Swaps in a minibinder against a DUF218 domain-containing protein

Target, a DUF218 domain-containing protein: MKNMKNILLVLGAPNDEKGNLSRIALDRLNYAFELYSLNKNSRFLCTGGFGKQFNPTSLPHAYYSKQYLLHKGVKENDFLEFVLSSNTVEDFRMSKLVIEKEQPDILWVVSSDFHMKRVRILHDIIMQYPNTIFVPAPSSLTTQELNPFLLHEEQAIRELQANNFILY

Starting binder: MEKELLDKLFDINAEFQPKVIFAKKSKDKEELKEFIEEEKKKLEEYEKVYKELYEVMGKENDVATYLLNFMINVIEAFEEKLKKM

This is the structural model for those sequences.
């Protein structure tokens, strides 16, 4: 069986002012860890820097993601450099350079199931990496907790459509 | 044609993946049996498209083959878990 070079691009989600990861972030990381456990020769690319509504701390969001994965048993050498993005567009713009340098056989893009439609759209506009598999991590949020996120996603996609998928 | 088939394989694999965490956490035999049945249907669809891709290319596509084995290995792990419950 041929060994594949895998990169797990785990898109960041908010943490609190103490660096505690949100349920959204944990759902993504837990699923990415399962992929790591099932796919040999895998390395993580964790995204997320700073922002008042995203990560108000003095350490990047990707740092908290890495610490969580290290505690789950991921090896230190299986992490790529952080991408210090502040939104999903930057996730792809900044990680594109890393992915083009690394040339994985398979790029796994891990994000929340409710976010995945927009994630696919932005990848197709920005990165267009040919062997990309989108992995919608199941959300642990209730229907009521999910509703504002679903409404946000619908609005963000309408704005992309209204602008003919042009990014500024 | 080759790209279209490969994209379909990737889409099937992406639909397969979300169940893995739930299957690992499940303590209900009937729930796990249902997940295994659903995932086997996705594997059957994958195998049909995989064979079509092979016919078009005249050889194995390495990424498609890797993903086929991934799906098989995951289903076998679920079946092993069910036996131990």
């Amino acid at each position: 069986m041929k060994n594949m070079k895998n990169i797990l691009l785990v898109l960041g989600a908010p943490n609190d002012e103490k660096g505690n990861l949100s349920r959204i972030a944990l759902d993504r990381l837990n699923y990415a860890f399962e992929l790591y456990s099932l796919n040999k020769n895998s390395r993580f690319l964790c995204t997320g820097g700073f922002g008042k509504q995203f990560n108000p701390t003095s350490l990047p969001h990707a740092y908290y993601s890495k610490q969580y994965l290290l505690h789950k048993g991921v090896k230190e050498n299986d992490f790529l450099e952080f991408v210090l993005s502040s939104n999903t567009v930057e996730d792809f713009r900044m990680s594109k350079l890393v992915i083009e340098k690394e040339q994985p056989d398979i790029l796994w893009v891990v994000s929340s199931d409710f976010h995945m439609k927009r994630v696919r759209i932005l990848h197709d506009i920005i990165m267009q990496y040919p062997n990309t598999i989108f992995v919608p991590a199941p959300s642990s949020l209730t229907t009521q907790e999910l509703n504002p996120f679903l409404l946000h996603e619908e609005q963000a996609i309408r704005e992309l459509q209204a602008n003919n998928f042009i990014l500024y | 044609m080759e790209k279209e088939l490969l994209d379909k394989l990737f889409d099937i694999n992406a639909e397969f993946q979300p169940k893995v965490i739930f299957a690992k956490k499940s303590k209900d035999k009937e729930e796990l049996k249902e997940f295994i049945e659903e995932e086997k249907k996705k594997l059957e669809e994958y195998e049909k498209v995989y064979k079509e891709l092979y016919e078009v290319m005249g050889k194995e596509n390495d990424v498609a083959t890797y993903l086929l084995n991934f799906m098989i290995n995951v289903i076998e792990a679920f079946e092993e878990k069910l036996k131990k419950m």

All structures and binding outcomes here are computed predictions, not measurements.

1. The first design swaps binder aspartate 11 to asparagine in helix 1, where Asp11 forms a salt bridge with target Arg120. Our model suggests that the swap has little effect on recognition of the target. Asn11 hydrogen-bonds to the same arginine, so a neutral polar partner may be enough. The starting binder remains the parent, the best design so far, on which the next is built.

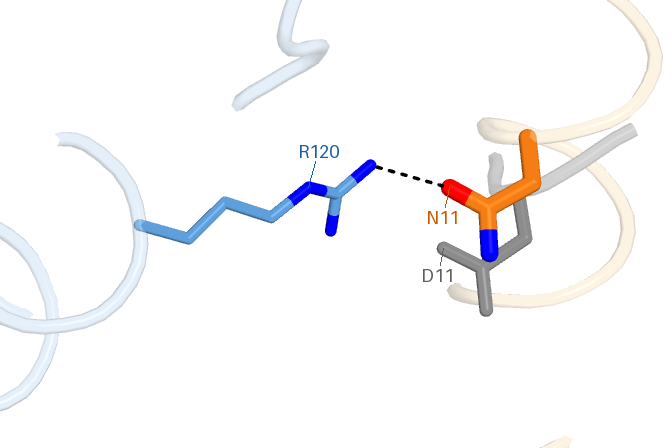
Aspartate 11 to asparagine beside target Arg120, with the old side chain gray, the new one orange and target residues blue. Only one of the repeated predictions is pictured each time, with dashes for its possible hydrogen bonds; the discussion ignores those that don't recur across predictions.

2. Phenylalanine 10 to proline replaces a helix 1 ring that rests against target Asn131 and Ile133. The swap is predicted to make a looser binder than the parent and is dropped. Pro10 only grazes target Thr132 and Ile133, although binder Val63 gains contact with Asn131. Proline probably covers too little surface and may also distort the helix.

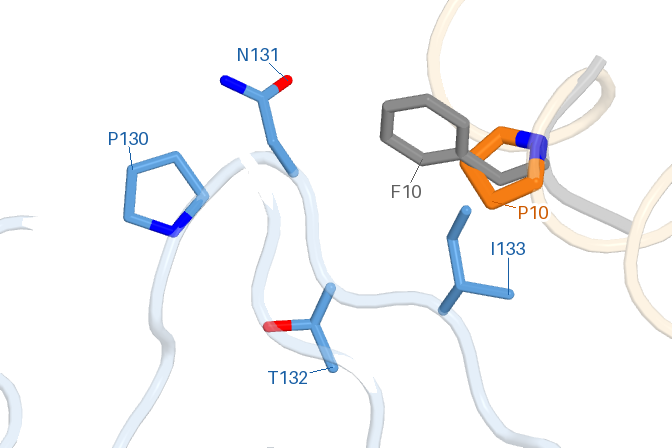
Phenylalanine 10 to proline, with target Pro130 through Ile133.

3. Asparagine 13 to serine shortens a helix 1 residue that brushes target Trp108 and Ile133. The model predicts improved binding, and this design becomes the parent. Ser13 has no lasting target contact, but binder Gln17 gains a hydrogen bond to target Asn39, while binder Ile21 leaves target Tyr31. Any benefit is probably indirect.

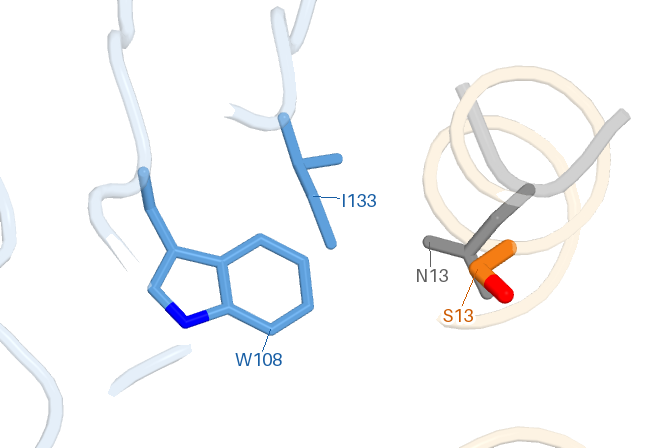
Asparagine 13 to serine, with target Trp108 and Ile133.

4. Phenylalanine 10 to leucine replaces the ring that now lies against target Asn131, Thr132 and Ile133. The prediction flags a possible affinity loss, so the parent stays. Leu10 keeps Asn131 and Ile133 but misses Thr132, and binder Leu67 loses target Trp108. The smaller side chain seems to cover this strand edge less fully.

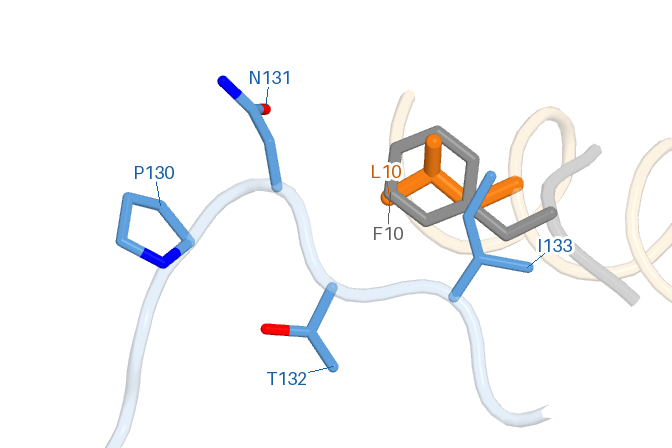
Phenylalanine 10 to leucine, with target Pro130 through Ile133.

5. Glutamine 17 to phenylalanine changes a helix 1 residue that contacts target Leu35 and Trp108 and hydrogen-bonds to Asn39. Our model suggests that the swap hinders recognition, and it is dropped. Phe17 keeps both packing partners and adds target Leu38, but cannot make the hydrogen bond. Extra nonpolar contact apparently does not make up for the flexible amide side chain.

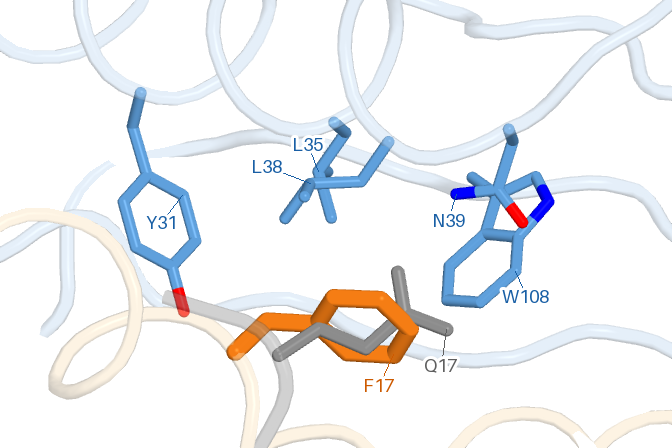
Glutamine 17 to phenylalanine, with target Leu35, Leu38, Asn39 and Trp108.

6. This design swaps aspartate 62 to serine, valine 63 to arginine and asparagine 73 to histidine, all in helix 3. Asp62 forms a salt bridge with target Lys2, Val63 sits against target Ile106, and Asn73 skims target Met1. The predicted result is a looser binder, so the parent stays. Arg63 contacts target Ile106 and Asn131 and engages Asp105 through a salt bridge and a backbone hydrogen bond. His73 rests on Met1, while Ser62 just reaches target Met4. Losing the Lys2 bridge may outweigh the gains, but the swaps are not tested separately.

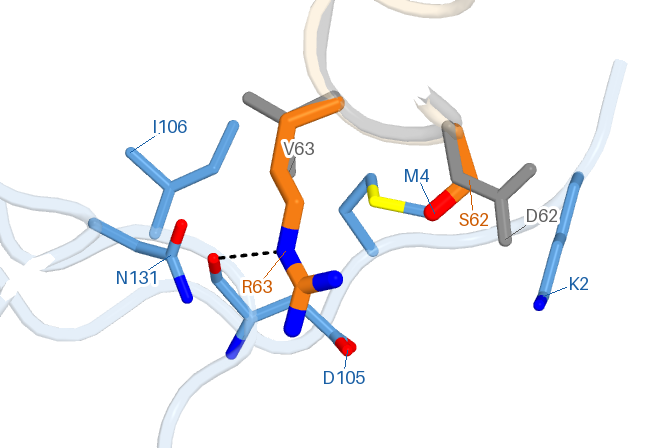
Valine 63 to arginine and aspartate 62 to serine, with target Lys2, Met4, Asp105, Ile106 and Asn131.

7. Phenylalanine 10 to leucine comes with phenylalanine 35 to alanine and lysine 42 to leucine. Phe10 contacts target Asn131 through Ile133, while the other two, in helix 2, have no stable target contact. The model predicts improved binding, and all three swaps enter the parent.

Leu10 again keeps Asn131 and Ile133, and Ala35 and Leu42 stay off the interface. Binder Ile21, Lys25 and Val63 gain target Tyr31, Glu34 and Met4, respectively, while binder Tyr66, Leu67 and Phe70 lose their links to Asn39, Trp108 and Leu38. Since Leu10 alone fares worse in design 4, one or both helix 2 swaps likely supply the benefit, perhaps by adjusting how the helices sit together.

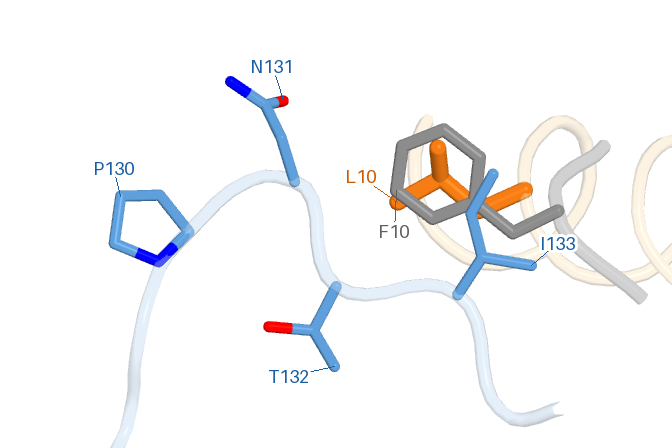
Phenylalanine 10 to leucine in the three-swap design, with target Pro130 through Ile133.

8. Glutamine 17 to phenylalanine is tried on this parent, where Gln17 still contacts target Leu35, Trp108 and Asn39. The prediction flags a possible affinity loss, and the swap is dropped. Phe17 keeps Leu35 and Trp108 without the Asn39 hydrogen bond. Among other shifts, binder Tyr66 bonds to Asn39 and binder Lys25 loses its salt bridge to target Glu34. The result on both parents suggests that the amide suits this spot better than a ring.

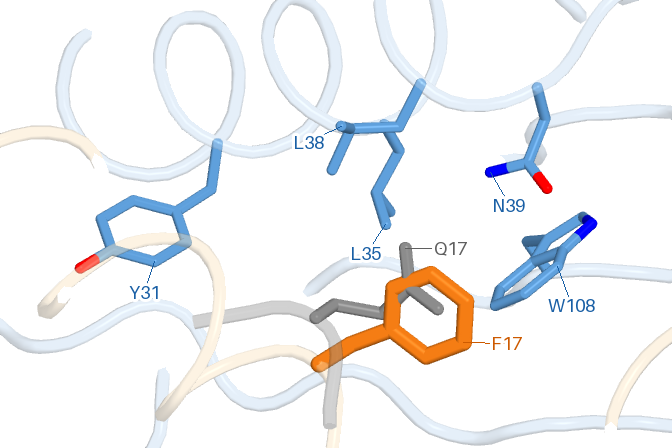
Glutamine 17 to phenylalanine, with target Tyr31, Leu35, Leu38, Asn39 and Trp108.

9. Isoleucine 21 to aspartate changes a helix 1 residue nestled against target Tyr31, Glu34 and Leu38. Our model suggests that the swap greatly hinders recognition, so the parent stays. The binder shifts, placing Asp21 against target Tyr31 and Pro138, and binder Gln17, Val20 and Lys25 lose their links to Asn39, Leu38 and Glu34, respectively. A carboxylate is probably ill suited to a largely nonpolar patch beside a glutamate.

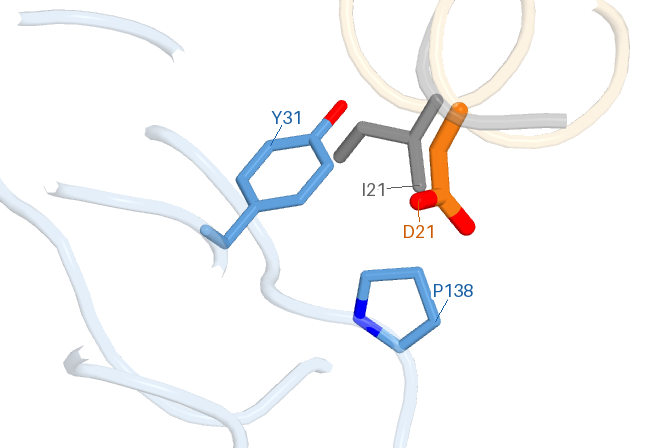
Isoleucine 21 to aspartate, with target Tyr31 and Pro138 and the parent overlaid on the new pose.

10. This design swaps alanine 14 to serine and proline 18 to isoleucine in helix 1, and phenylalanine 70 to leucine in helix 3. The old residues touch the target lightly: Ala14 at Ile133 and Phe134, Pro18 at Tyr31, and Phe70 at Leu38 and Asn39. The model predicts severely impaired binding, and none is kept. Ser14 hydrogen-bonds to the Phe134 backbone, Ile18 meets target Pro136, and Leu70 remains peripheral. Binder Val20 and Ile21 both lose Leu38, and Gln17 loses Asn39, so the new contacts may draw helix 1 out of position. No single swap can be blamed.

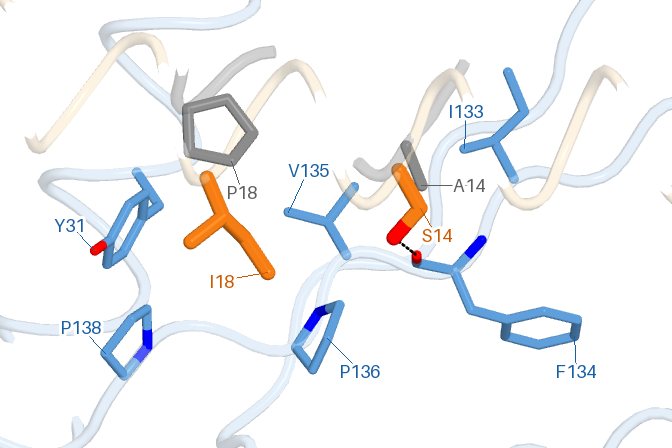
Alanine 14 to serine and proline 18 to isoleucine, with target Tyr31, Ile133, Phe134 and Pro136.

11. Leucine 10 to tyrosine, isoleucine 21 to leucine and leucine 67 to alanine come together. On the target, Leu10 contacts Asn131 and Ile133, Ile21 contacts Tyr31, Glu34 and Leu38, and Leu67 of helix 3 contacts Ile106 and Ile133. The predicted result is a far looser binder, so the parent stays. The model cannot place this design reliably, leaving its contacts unknown. Reshaping several hydrophobic contacts at once plausibly spoils the fit.

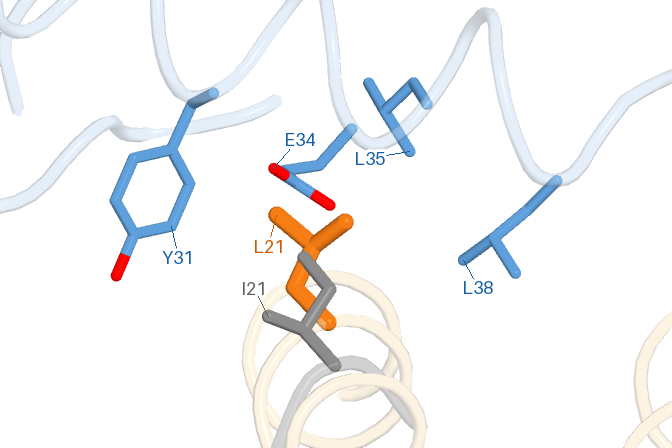
Isoleucine 21 to leucine, with target Tyr31, Glu34, Leu35 and Leu38.

12. This design swaps phenylalanine 22 to lysine and lysine 25 to aspartate in helix 1, and asparagine 73 to glycine in helix 3. Only Lys25 holds the target, through a salt bridge to Glu34. The prediction flags a possible affinity loss, and the parent stays. None of the new residues makes lasting target contact, and binder Gln17 loses its bond to target Asn39. Charge reversal near Glu34 may contribute, as may a helix loosened by glycine.

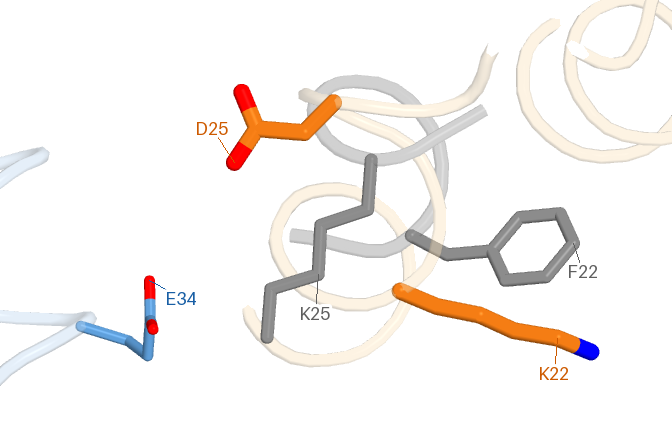
Lysine 25 to aspartate and phenylalanine 22 to lysine, with target Glu34.

13. Proline 18 to alanine changes a helix 1 residue that grazes target Tyr31. Our model suggests that the swap enhances recognition, and this design becomes the parent. Ala18 touches Tyr31 just as lightly, while binder Lys24 gains contact with target Leu38. Alanine may make the helix more regular without the bulk of the isoleucine in design 10.

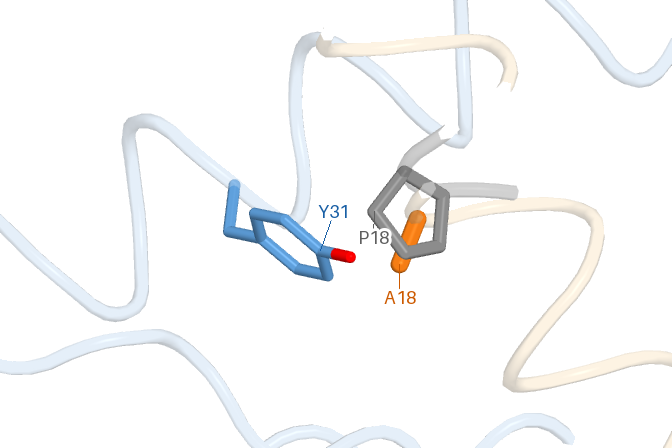
Proline 18 to alanine, with target Tyr31.

14. Phenylalanine 70 to tyrosine adds a hydroxyl to a ring that now leans on target Leu38. The binder is predicted to be neither tighter nor looser, so the parent stays. Tyr70 hydrogen-bonds to the Leu38 backbone, but binder Ile21 and Lys24 lose Leu38, and binder Leu67 loses target Ile133. The gain and losses may cancel.

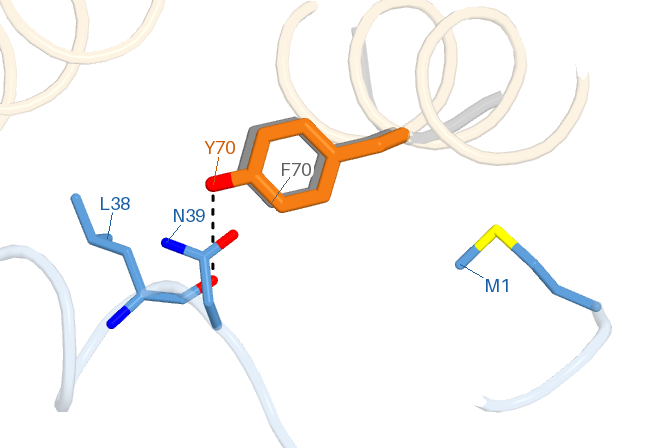
Phenylalanine 70 to tyrosine, with target Met1, Leu38 and Asn39.

15. Leucine 10 to isoleucine, isoleucine 21 to valine and lysine 25 to methionine all fall in helix 1. On the target, Leu10 meets Asn131 and Ile133, Ile21 meets Tyr31, Glu34 and Leu38, and Lys25 now only skims Glu34. The model predicts severely impaired binding, and none is kept. Ile10 retains only Ile133, Met25 has no stable contact, and Val21 lies against target Tyr31 and Pro138. Binder Gln17 loses target Leu35 and Asn39, and Val20 loses Leu38. The shift resembles design 9, which hints at position 21 without isolating it.

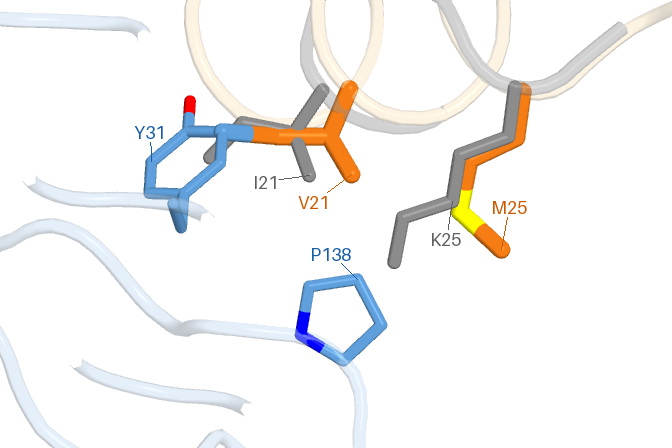
Isoleucine 21 to valine and lysine 25 to methionine, with target Tyr31 and Pro138 and the parent overlaid on the new pose.

16. Serine 13 to asparagine restores the starting residue where Ser13 now brushes target Ile133. The prediction flags possibly unchanged affinity, and the parent stays. Asn13 lightly touches target Trp108 and Ile133, and binder Leu67 loses Ile133. Serine's advantage in design 3 thus seems to depend on the surrounding sequence, for reasons the contacts do not reveal.

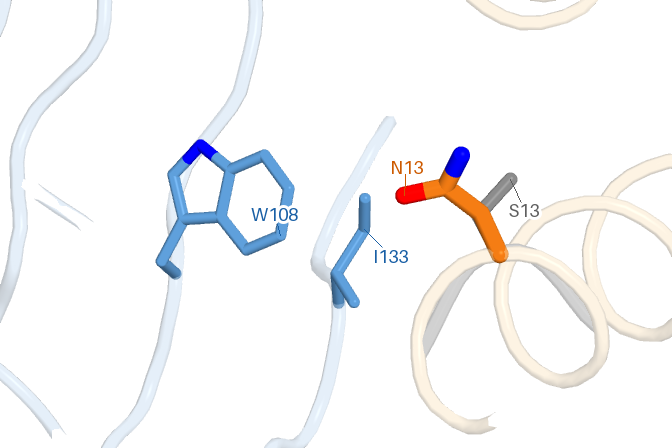
Serine 13 to asparagine, with target Trp108 and Ile133.

The best overall is design 13, which carries Leu10, Ser13, Ala18, Ala35 and Leu42. It is predicted to bind far better than the start, with a confidently modelled interface.

Final binder: MEKELLDKLLDISAEFQAKVIFAKKSKDKEELKEAIEEEKKLLEEYEKVYKELYEVMGKENDVATYLLNFMINVIEAFEEKLKKM

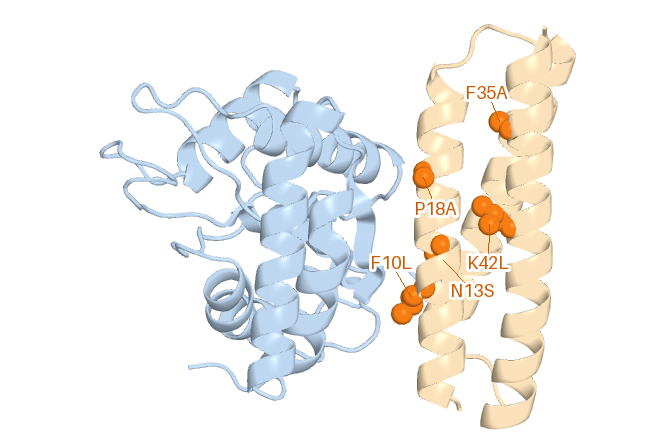
The final complex, with the target pale blue, the binder pale orange and side chains that differ from the start as orange spheres.

The predictions favor a hydrophobic face built from binder helices 1 and 3, with polar partners around it. On helix 1, they favor Ile21 against target Tyr31, Glu34 and Leu38, Val20 on Leu38, and a glutamine at 17 that lies across Leu35 and Trp108 and bonds to Asn39. Position 10 suits a large hydrophobic residue on target Ile133, with phenylalanine ahead of leucine in the direct comparison. On helix 3, Val63, Tyr66 and Leu67 together cover target Met4, Ile106 and Ile133, and position 70 accepts phenylalanine or tyrosine.

The best design also pairs binder Lys24 with target Glu34, Asp62 with target Lys2, and Asp11 with target Arg120, where asparagine does about as well. The predicted gains come from positions with little or no target contact, such as Ala18 and the helix 2 pair. The predictions disfavor proline at 10 or 18, phenylalanine at 17, aspartate at 21, and combinations that pull helix 1 away from target Leu38 and Asn39, even when they add contacts elsewhere.